User: The target is a GIY-YIG domain-containing protein.

Target sequence: MTQTPTPSLWLVYMVCCHDGSLYTGITNDLSKRLLAHNAGTASRYTRSRLPVVLAYKESQPTRGKALQREAALKKMSRPQKDRLASPAKT

Starting nanobody: QVQLVESGGGVVQPGRSLRLSCAASGFTSDFLLMGWYRQAPGKQRELVASIDFIVDGSNYADSVKGRFTISRDNSKNTMYLQMNSLKPEDTAVYYCARYDLIYSETPRSKEYWGQGTQVTVSS

The predicted pose of the binder on its target:
């Protein structure tokens, strides 16, 4: 059976919520996901903390890798997340 | 210092149009979410429309979908709200808001508001 072409690039991202907290998620369509967050239809967590602003994103080759990376980011301390989201990190 | 200044409000008859402008000055951040909010007498402030400059997309309140359009002029740092087919229910003070991400020691959301512009729709 021939494999289909590589699927769309998956992303792991963080948004900064109105209360200053960071929310971590994955998506294969960042535009749709961010608009859904700010429409209040993406997550119960962010719905009560609107608006949200994109603070960080990184690409992953597959959904499985994105899920693994998401779990890793959720285990990071806040200072570790802050360093990851810093514009000077690259 | 940073400043948001709304203009374009007024008194109009139902079915007419208005275009609101929000001129932003003094801002240094490139990462932007901006929006229009409104507050009618005796009601809580509500989101009317927002525009996300990172993903180049917009959200609208259900009550204004198809009638209002949010847009911006990047070269002039101005955001607009085109309001067509105005109804008495659209009567409110309209506020421009900007939400920045501040990268000091930690990413933090910071919000800025204009002073508001009155829109009155009456027959």
């Amino acid at each position: 059976m021939t494999q289909t072409p590589t699927p769309s690039l998956w992303l792991v991202y963080m948004v900064c919520c109105h209360d200053g907290s960071l929310y971590t998620g994955i998506t294969n369509d960042l535009s749709k996901r961010l608009l859904a967050h700010n429409a209040g239809t993406a997550s119960r967590y962010t719905r009560s903390r609107l608006p949200v602003v994109l603070a960080y994103k990184e690409s992953q080759p597959t959904r499985g890798k994105a899920l693994q990376r998401e779990a890793a980011l959720k285990k990071m301390s806040r200072p570790q997340k802050d360093r990851l989201a810093s514009p000077a990190k690259t | 210092q940073v400043q948001l200044v709304e203009s374009g409000g007024g008194v109009v008859q139902p079915g007419r149009s208005l275009r609101l402008s929000c001129a932003a000055s003094g801002f240094t951040s490139d990462f932007l979410l901006m929006g229009w909010y409104r507050q009618a007498p005796g009601k809580q402030r509500e989101l009317v429309a927002s525009i996300d400059f990172i993903v180049d997309g917009s959200n609208y309140a259900d009550s204004v979908k198809g009638r209002f359009t949010i847009s911006r002029d990047n070269s002039k740092n101005t955001m607009y709200l085109q309001m067509n087919s105005l109804k008495p229910e659209d009567t409110a003070v309209y506020y421009c808001a900007r939400y920045d991400l501040i990268y000091s020691e930690t990413p933090r959301s910071k919000e800025y508001w204009g002073q508001g512009t009155q829109v009155t729709v009456s027959s």

Reply: Every structure and outcome here comes from computation, not measurement.

User: What does the binder mutation pair Tyr103Phe/Glu111Arg do in the first round?

Reply: It is predicted to weaken binding. In the binder's CDR3, Tyr103 hydrogen-bonds to the backbone of target Ala55, and Glu111 to target His18. The variant cannot be placed reliably, so losing those bonds is only a possible explanation. The start remains the parent.

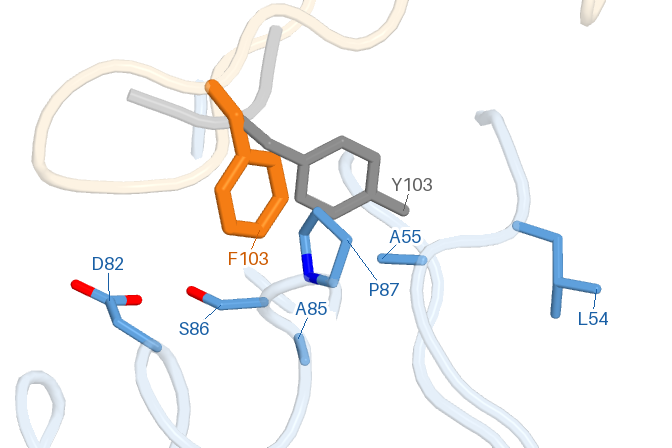
Tyr103Phe near target Ala55, Ser86 and Pro87, with the old side chain gray, the new one orange and target residues blue. These views use one predicted model apiece and draw its polar contacts as dashes; some don't hold up in repeat predictions, and the text doesn't count them.

User: What about Ser109Leu?

Reply: Predicted affinity increases greatly, and this becomes the parent. Serine in CDR3 only grazes target strand residues Cys16, Cys17 and Val53, whereas leucine settles against them and Pro51. Covering this nonpolar patch probably outweighs losing the Tyr103 bond to target Ala55 and Thr106's packing against target Asp82.

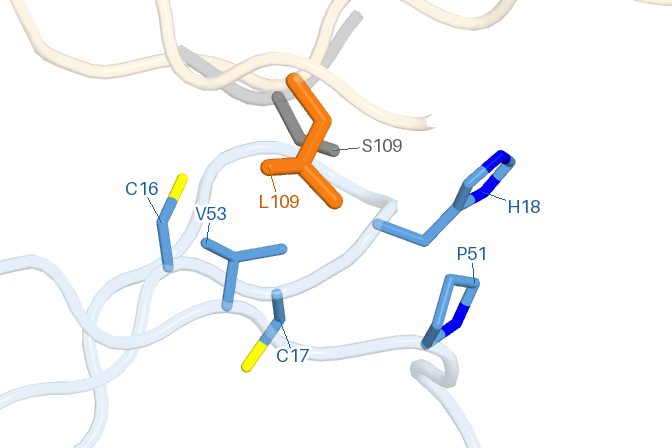
Ser109Leu beside target Cys16, Cys17, Pro51 and Val53.

User: And Gly57Leu in CDR2?

Reply: It is predicted to destabilize the complex severely, so the parent stays. Glycine skims target Leu35, while leucine meets Ser31 on the same helix. Binder Asn59 switches its backbone partner from target Leu35 to Asn38, suggesting that the added bulk shifts the loop.

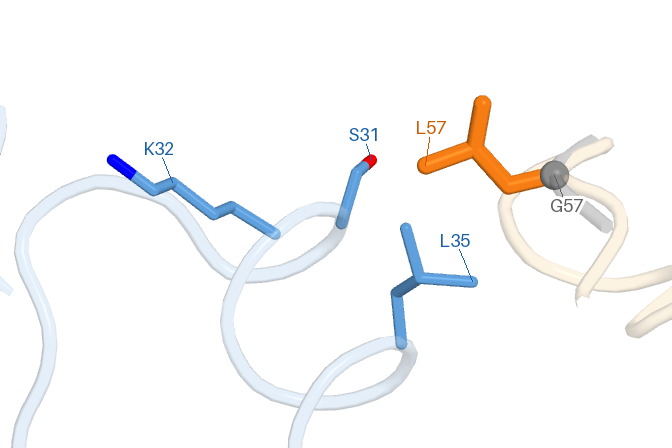
Gly57Leu beside target Ser31, Lys32 and Leu35.

User: How does Ser58Ala/Glu111Pro fare?

Reply: Predicted binding is reduced, and the pair is dropped. Position 58 hardly reaches target Leu35 either way, but proline at 111 gives up the hydrogen bond to target His18. That is a plausible cause, though neither mutation is isolated.

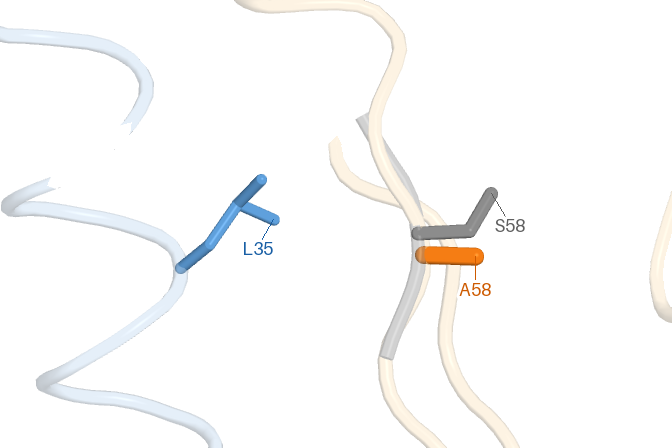
Ser58Ala beside target Leu35.

User: What happens with Leu33Met/Leu101Ile?

Reply: Predicted affinity decreases sharply, so neither is kept. In CDR1, residue 33 trades target Pro51 and Val53 for Asn38. Isoleucine at 101 retains target Cys16 and Ala55 and adds Val53. Both swaps preserve hydrophobicity, so shape may be what matters.

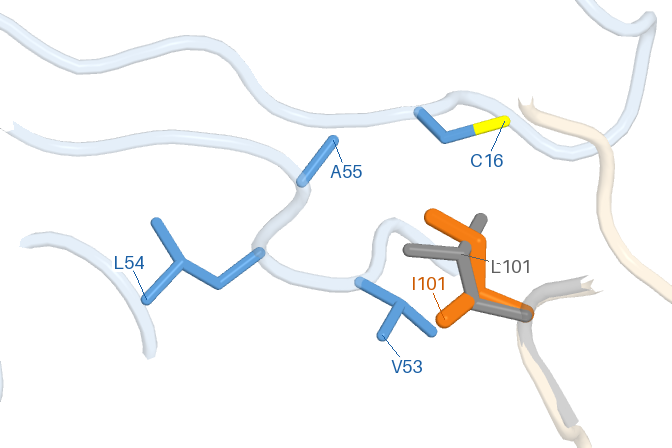
Leu101Ile beside target Cys16, Val53 and Ala55.

User: And Gly57Gln/Leu101Tyr?

Reply: This is expected to hurt badly, and the parent stands. Glutamine reaches target Ser31 and Leu35, tyrosine adds target Val53 and Ala85, and binder Arg108 gains a salt bridge to target Asp82. However, binder Leu32 leaves target Val53, and Asn59 and Thr106 lose hydrogen bonds to target Leu35 and Arg78, respectively. The larger side chains may disturb the surrounding fit.

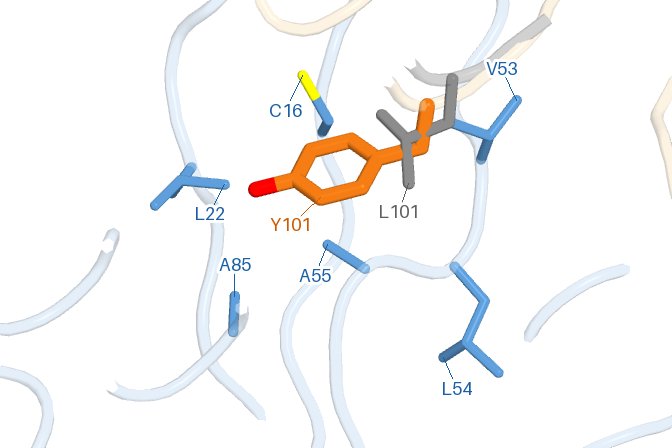
Leu101Tyr among target Cys16, Val53, Ala55 and Ala85.

User: What about Gly57Tyr/Leu101Ile?

Reply: Predicted binding is greatly reduced, and both are discarded. Tyrosine lies against target Leu34 and Leu35 and hydrogen-bonds to Asn38, while isoleucine again adds target Val53. Binder Val55 gains contacts, but Asn59 switches partners as before and Leu109 loses target Pro51. Replacing Gly57 is a recurring suspect, though Leu101Ile could contribute.

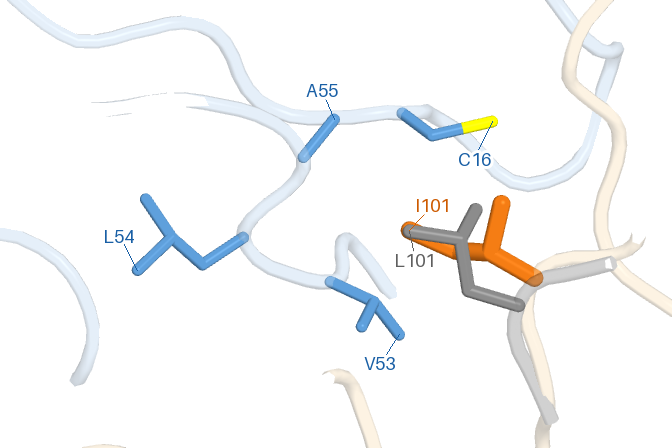
Leu101Ile near target Cys16, Val53, Leu54 and Ala55.

User: What does Glu105Arg/Leu109Thr do?

Reply: It is predicted to weaken binding substantially, so the parent holds. Residue 105 stays at the fringe of target Asp82. Threonine keeps target Cys16 and Val53 but loses Cys17 and Pro51, and binder Leu33 slips off Val53. A shorter, more polar side chain probably covers this patch less well.

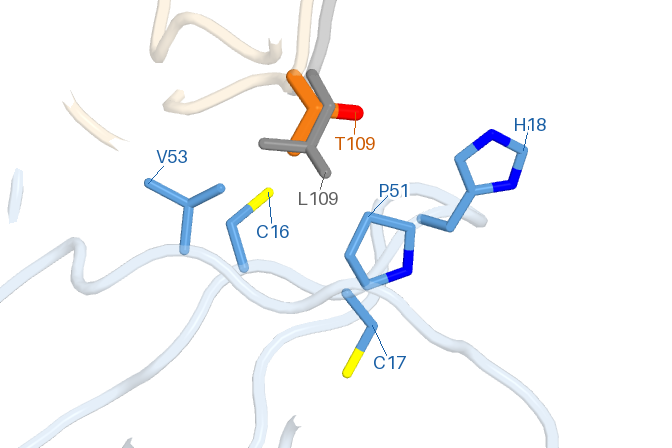
Leu109Thr beside target Cys16, Cys17, Pro51 and Val53.

User: And Leu32Tyr/Ser58Ala?

Reply: The pair is predicted to stabilize the complex and joins the parent. Tyrosine touches target Val53 less than leucine does, and residue 58 still only brushes target Leu35. Binder Tyr99 gains target His18, while Leu33 loses target Val53 and Leu109 loses target Pro51. These contacts do not clearly explain the gain.

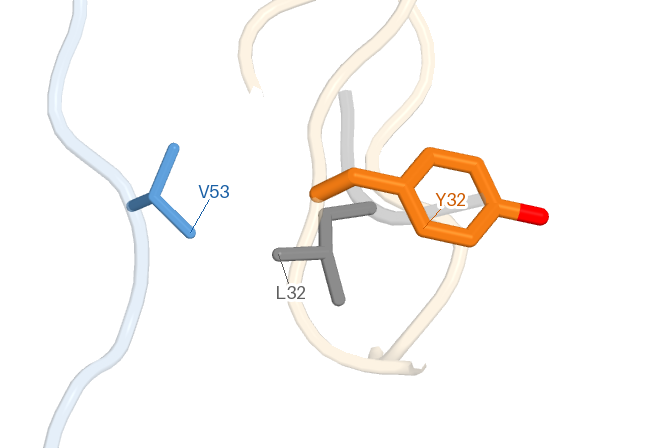
Leu32Tyr beside target Val53.

User: How does Asn59Leu fare?

Reply: Predicted binding is essentially unchanged, so asparagine stays. It contacts target Leu35 and Ala39 and hydrogen-bonds to the Leu35 backbone, whereas leucine rests against target Asn38 and Ala39. That bond appears replaceable, so its loss alone is unlikely to explain the Gly57 rounds.

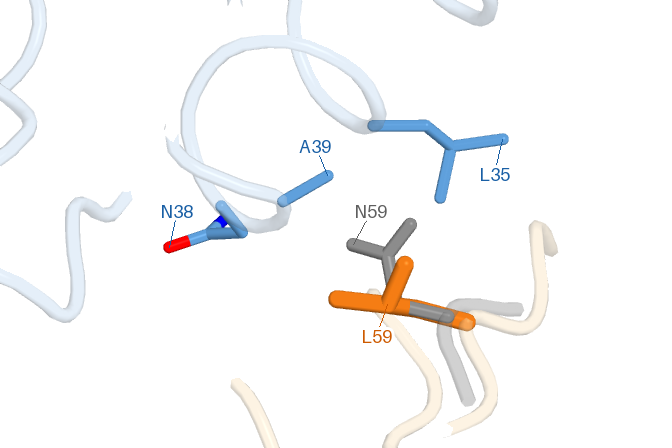
Asn59Leu beside target Leu35, Asn38 and Ala39.

User: What about Val55Met?

Reply: Predicted affinity decreases, and valine is retained. It nestles against target Leu30, Ser31 and Leu34, of which methionine keeps only Ser31. Binder Asn59 also moves from target Leu35 to Asn38. A compact, branched side chain seems to suit this helix surface better.

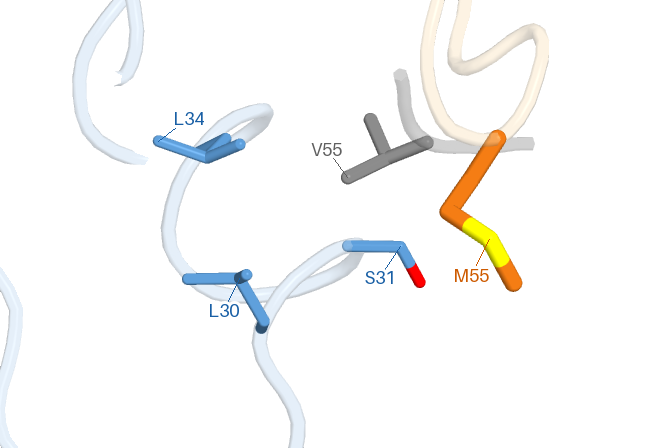
Val55Met beside target Leu30, Ser31 and Leu34.

User: And Pro107Tyr/Leu109Gln?

Reply: Together they are expected to hurt, and neither is kept. Tyrosine retains target Asp82, adds Ala85 and Ser86, and bonds through its backbone to Arg78, while binder Tyr103 loses target Pro87. Glutamine hydrogen-bonds to the target backbone at Cys16, Cys17 and Pro51. Those bonds may not repay the cost of stripping water from its amide.

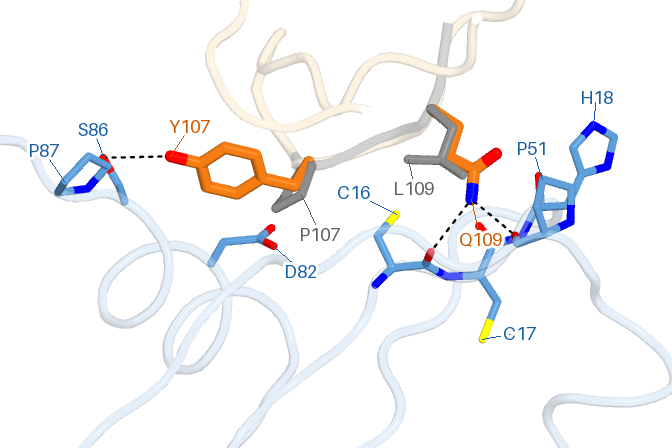
Pro107Tyr/Leu109Gln with target Cys16, Cys17, Pro51, Asp82 and Ser86.

User: What happens with Asn59Ile/Leu109Val?

Reply: Predicted binding is reduced, leaving the parent in place. Isoleucine adds target Asn38 but loses the bond to Leu35, and valine exchanges target Cys17 for His18. Since position 59 tolerates leucine, the shorter side chain at 109 is the likelier cause, though this round cannot separate them.

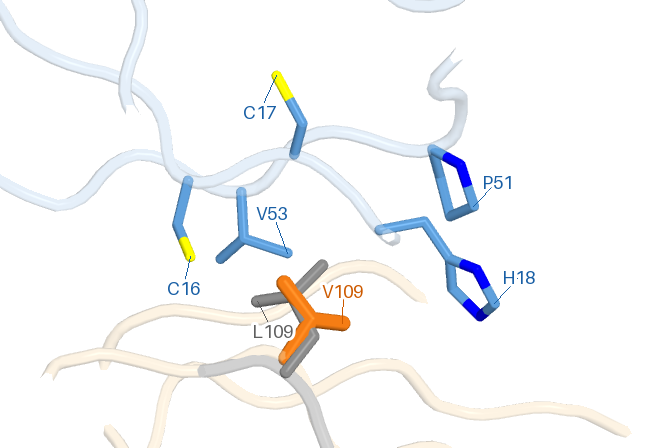
Leu109Val beside target Cys16, Cys17, His18 and Val53.

User: And Leu33Phe/Leu109Phe?

Reply: This is predicted to destabilize the complex markedly and is set aside. Residue 33 keeps target Asn38 and Pro51. The ring at 109 abandons target Cys16 and Cys17 for His18 and Pro51, and binder Glu111 loses its bond to His18. Either ring may be too bulky.

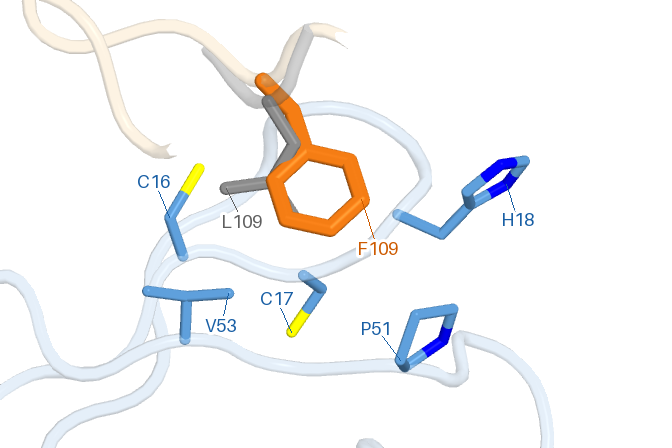
Leu109Phe among target Cys16, Cys17, His18 and Pro51.

User: What does Phe31Arg/Glu105Gly do?

Reply: Predicted binding is improved, making this the parent. In CDR1, phenylalanine's contact with target Leu54 gives way to a hydrogen bond from arginine to the target's Ala55 backbone. Residue 105 remains marginal to target Asp82. The new bond could contribute, as could removing a negative charge near that aspartate, but neither is isolated.

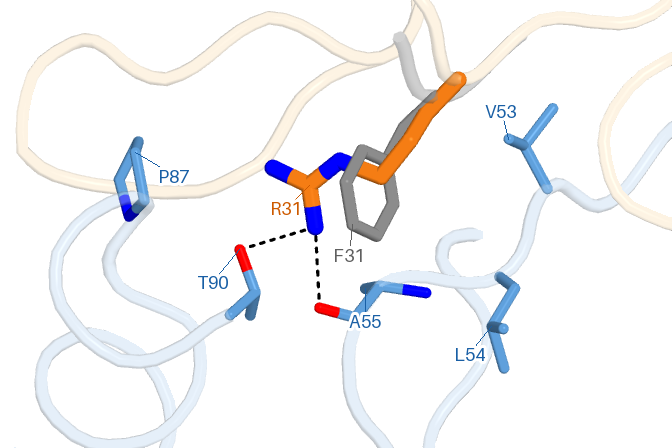
Phe31Arg beside target Val53, Leu54 and Ala55.

User: How about Leu109Tyr?

Reply: It is predicted to weaken binding, so leucine stays. Tyrosine keeps leucine's partners and adds target His18 and Pro51, hydrogen-bonding to both backbones. Binder Arg31 gains a bond to target Leu54, but Tyr99 loses target His18 and Leu101 loses target Cys16. The ring may gain its contacts at its neighbors' expense.

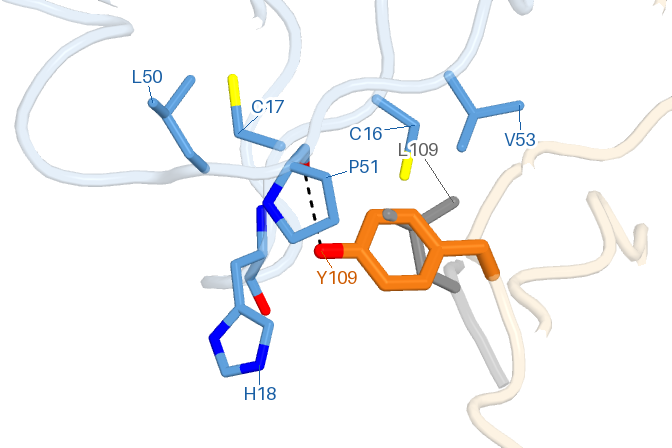
Leu109Tyr among target Cys16, Cys17, His18, Pro51 and Val53.

User: And Ile54Pro/Gly57Asp?

Reply: Predicted affinity decreases steeply, and the parent is retained. Proline loses isoleucine's contact with target Leu54, while aspartate only skirts target Ser31, Lys32 and Leu35. Binder Arg31 picks up Leu54, and Asn59 loses its bond to target Leu35. Lost nonpolar contact and a distorted CDR2 are both plausible causes.

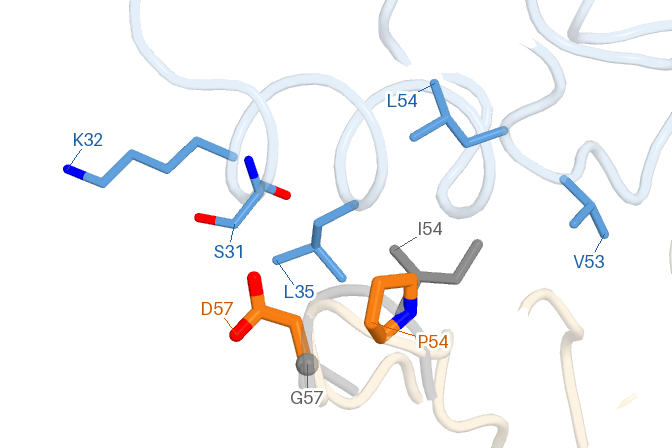
Ile54Pro/Gly57Asp near target Ser31, Lys32, Leu35 and Leu54.

User: Which design ranks best overall?

Reply: The one carrying Phe31Arg/Leu32Tyr/Ser58Ala/Glu105Gly/Ser109Leu. Its predicted binding is greatly improved over the start, and its interface is modelled confidently.

Its sequence: QVQLVESGGGVVQPGRSLRLSCAASGFTSDRYLMGWYRQAPGKQRELVASIDFIVDGANYADSVKGRFTISRDNSKNTMYLQMNSLKPEDTAVYYCARYDLIYSGTPRLKEYWGQGTQVTVSS

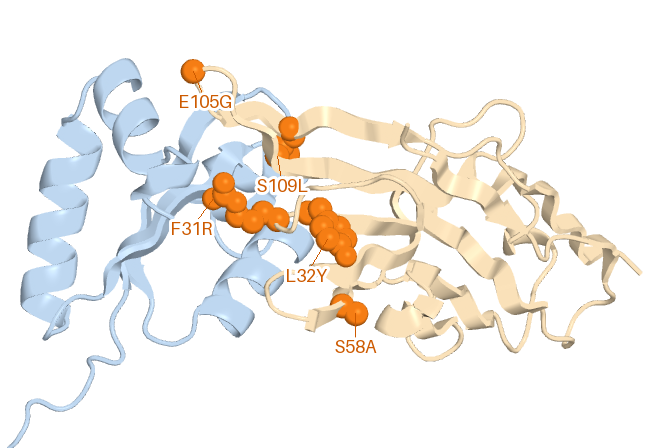
The whole final complex, with the target pale blue, the binder pale orange and side chains that differ from the start as orange spheres.

User: What does this target want from a binder?

Reply: The predictions favor aliphatic side chains of matching size on the target's strands. The clearest case is binder Leu109 on target Cys16, Cys17 and Val53, which outranks serine and tyrosine in direct comparisons. Paired mutations also support keeping Leu101 on target Cys16 and Ala55, Ile54 on target Leu54, and Leu33 by target Asn38 and Pro51. Compact Val55 suits the target helix at Ser31 and Leu34, while position 59 accepts asparagine or leucine.

Around these, the best model has hydrogen bonds from Arg31 to target Ala55, Glu111 to target His18, and Tyr103, Thr106 and the Pro107 backbone to the target helix bearing Arg78 and Asp82. Their individual value is untested.

The predictions argue against replacing Gly57, lengthening Val55, or putting small, polar or aromatic residues at 109. Extra contacts are not expected to help reliably when neighboring residues lose theirs.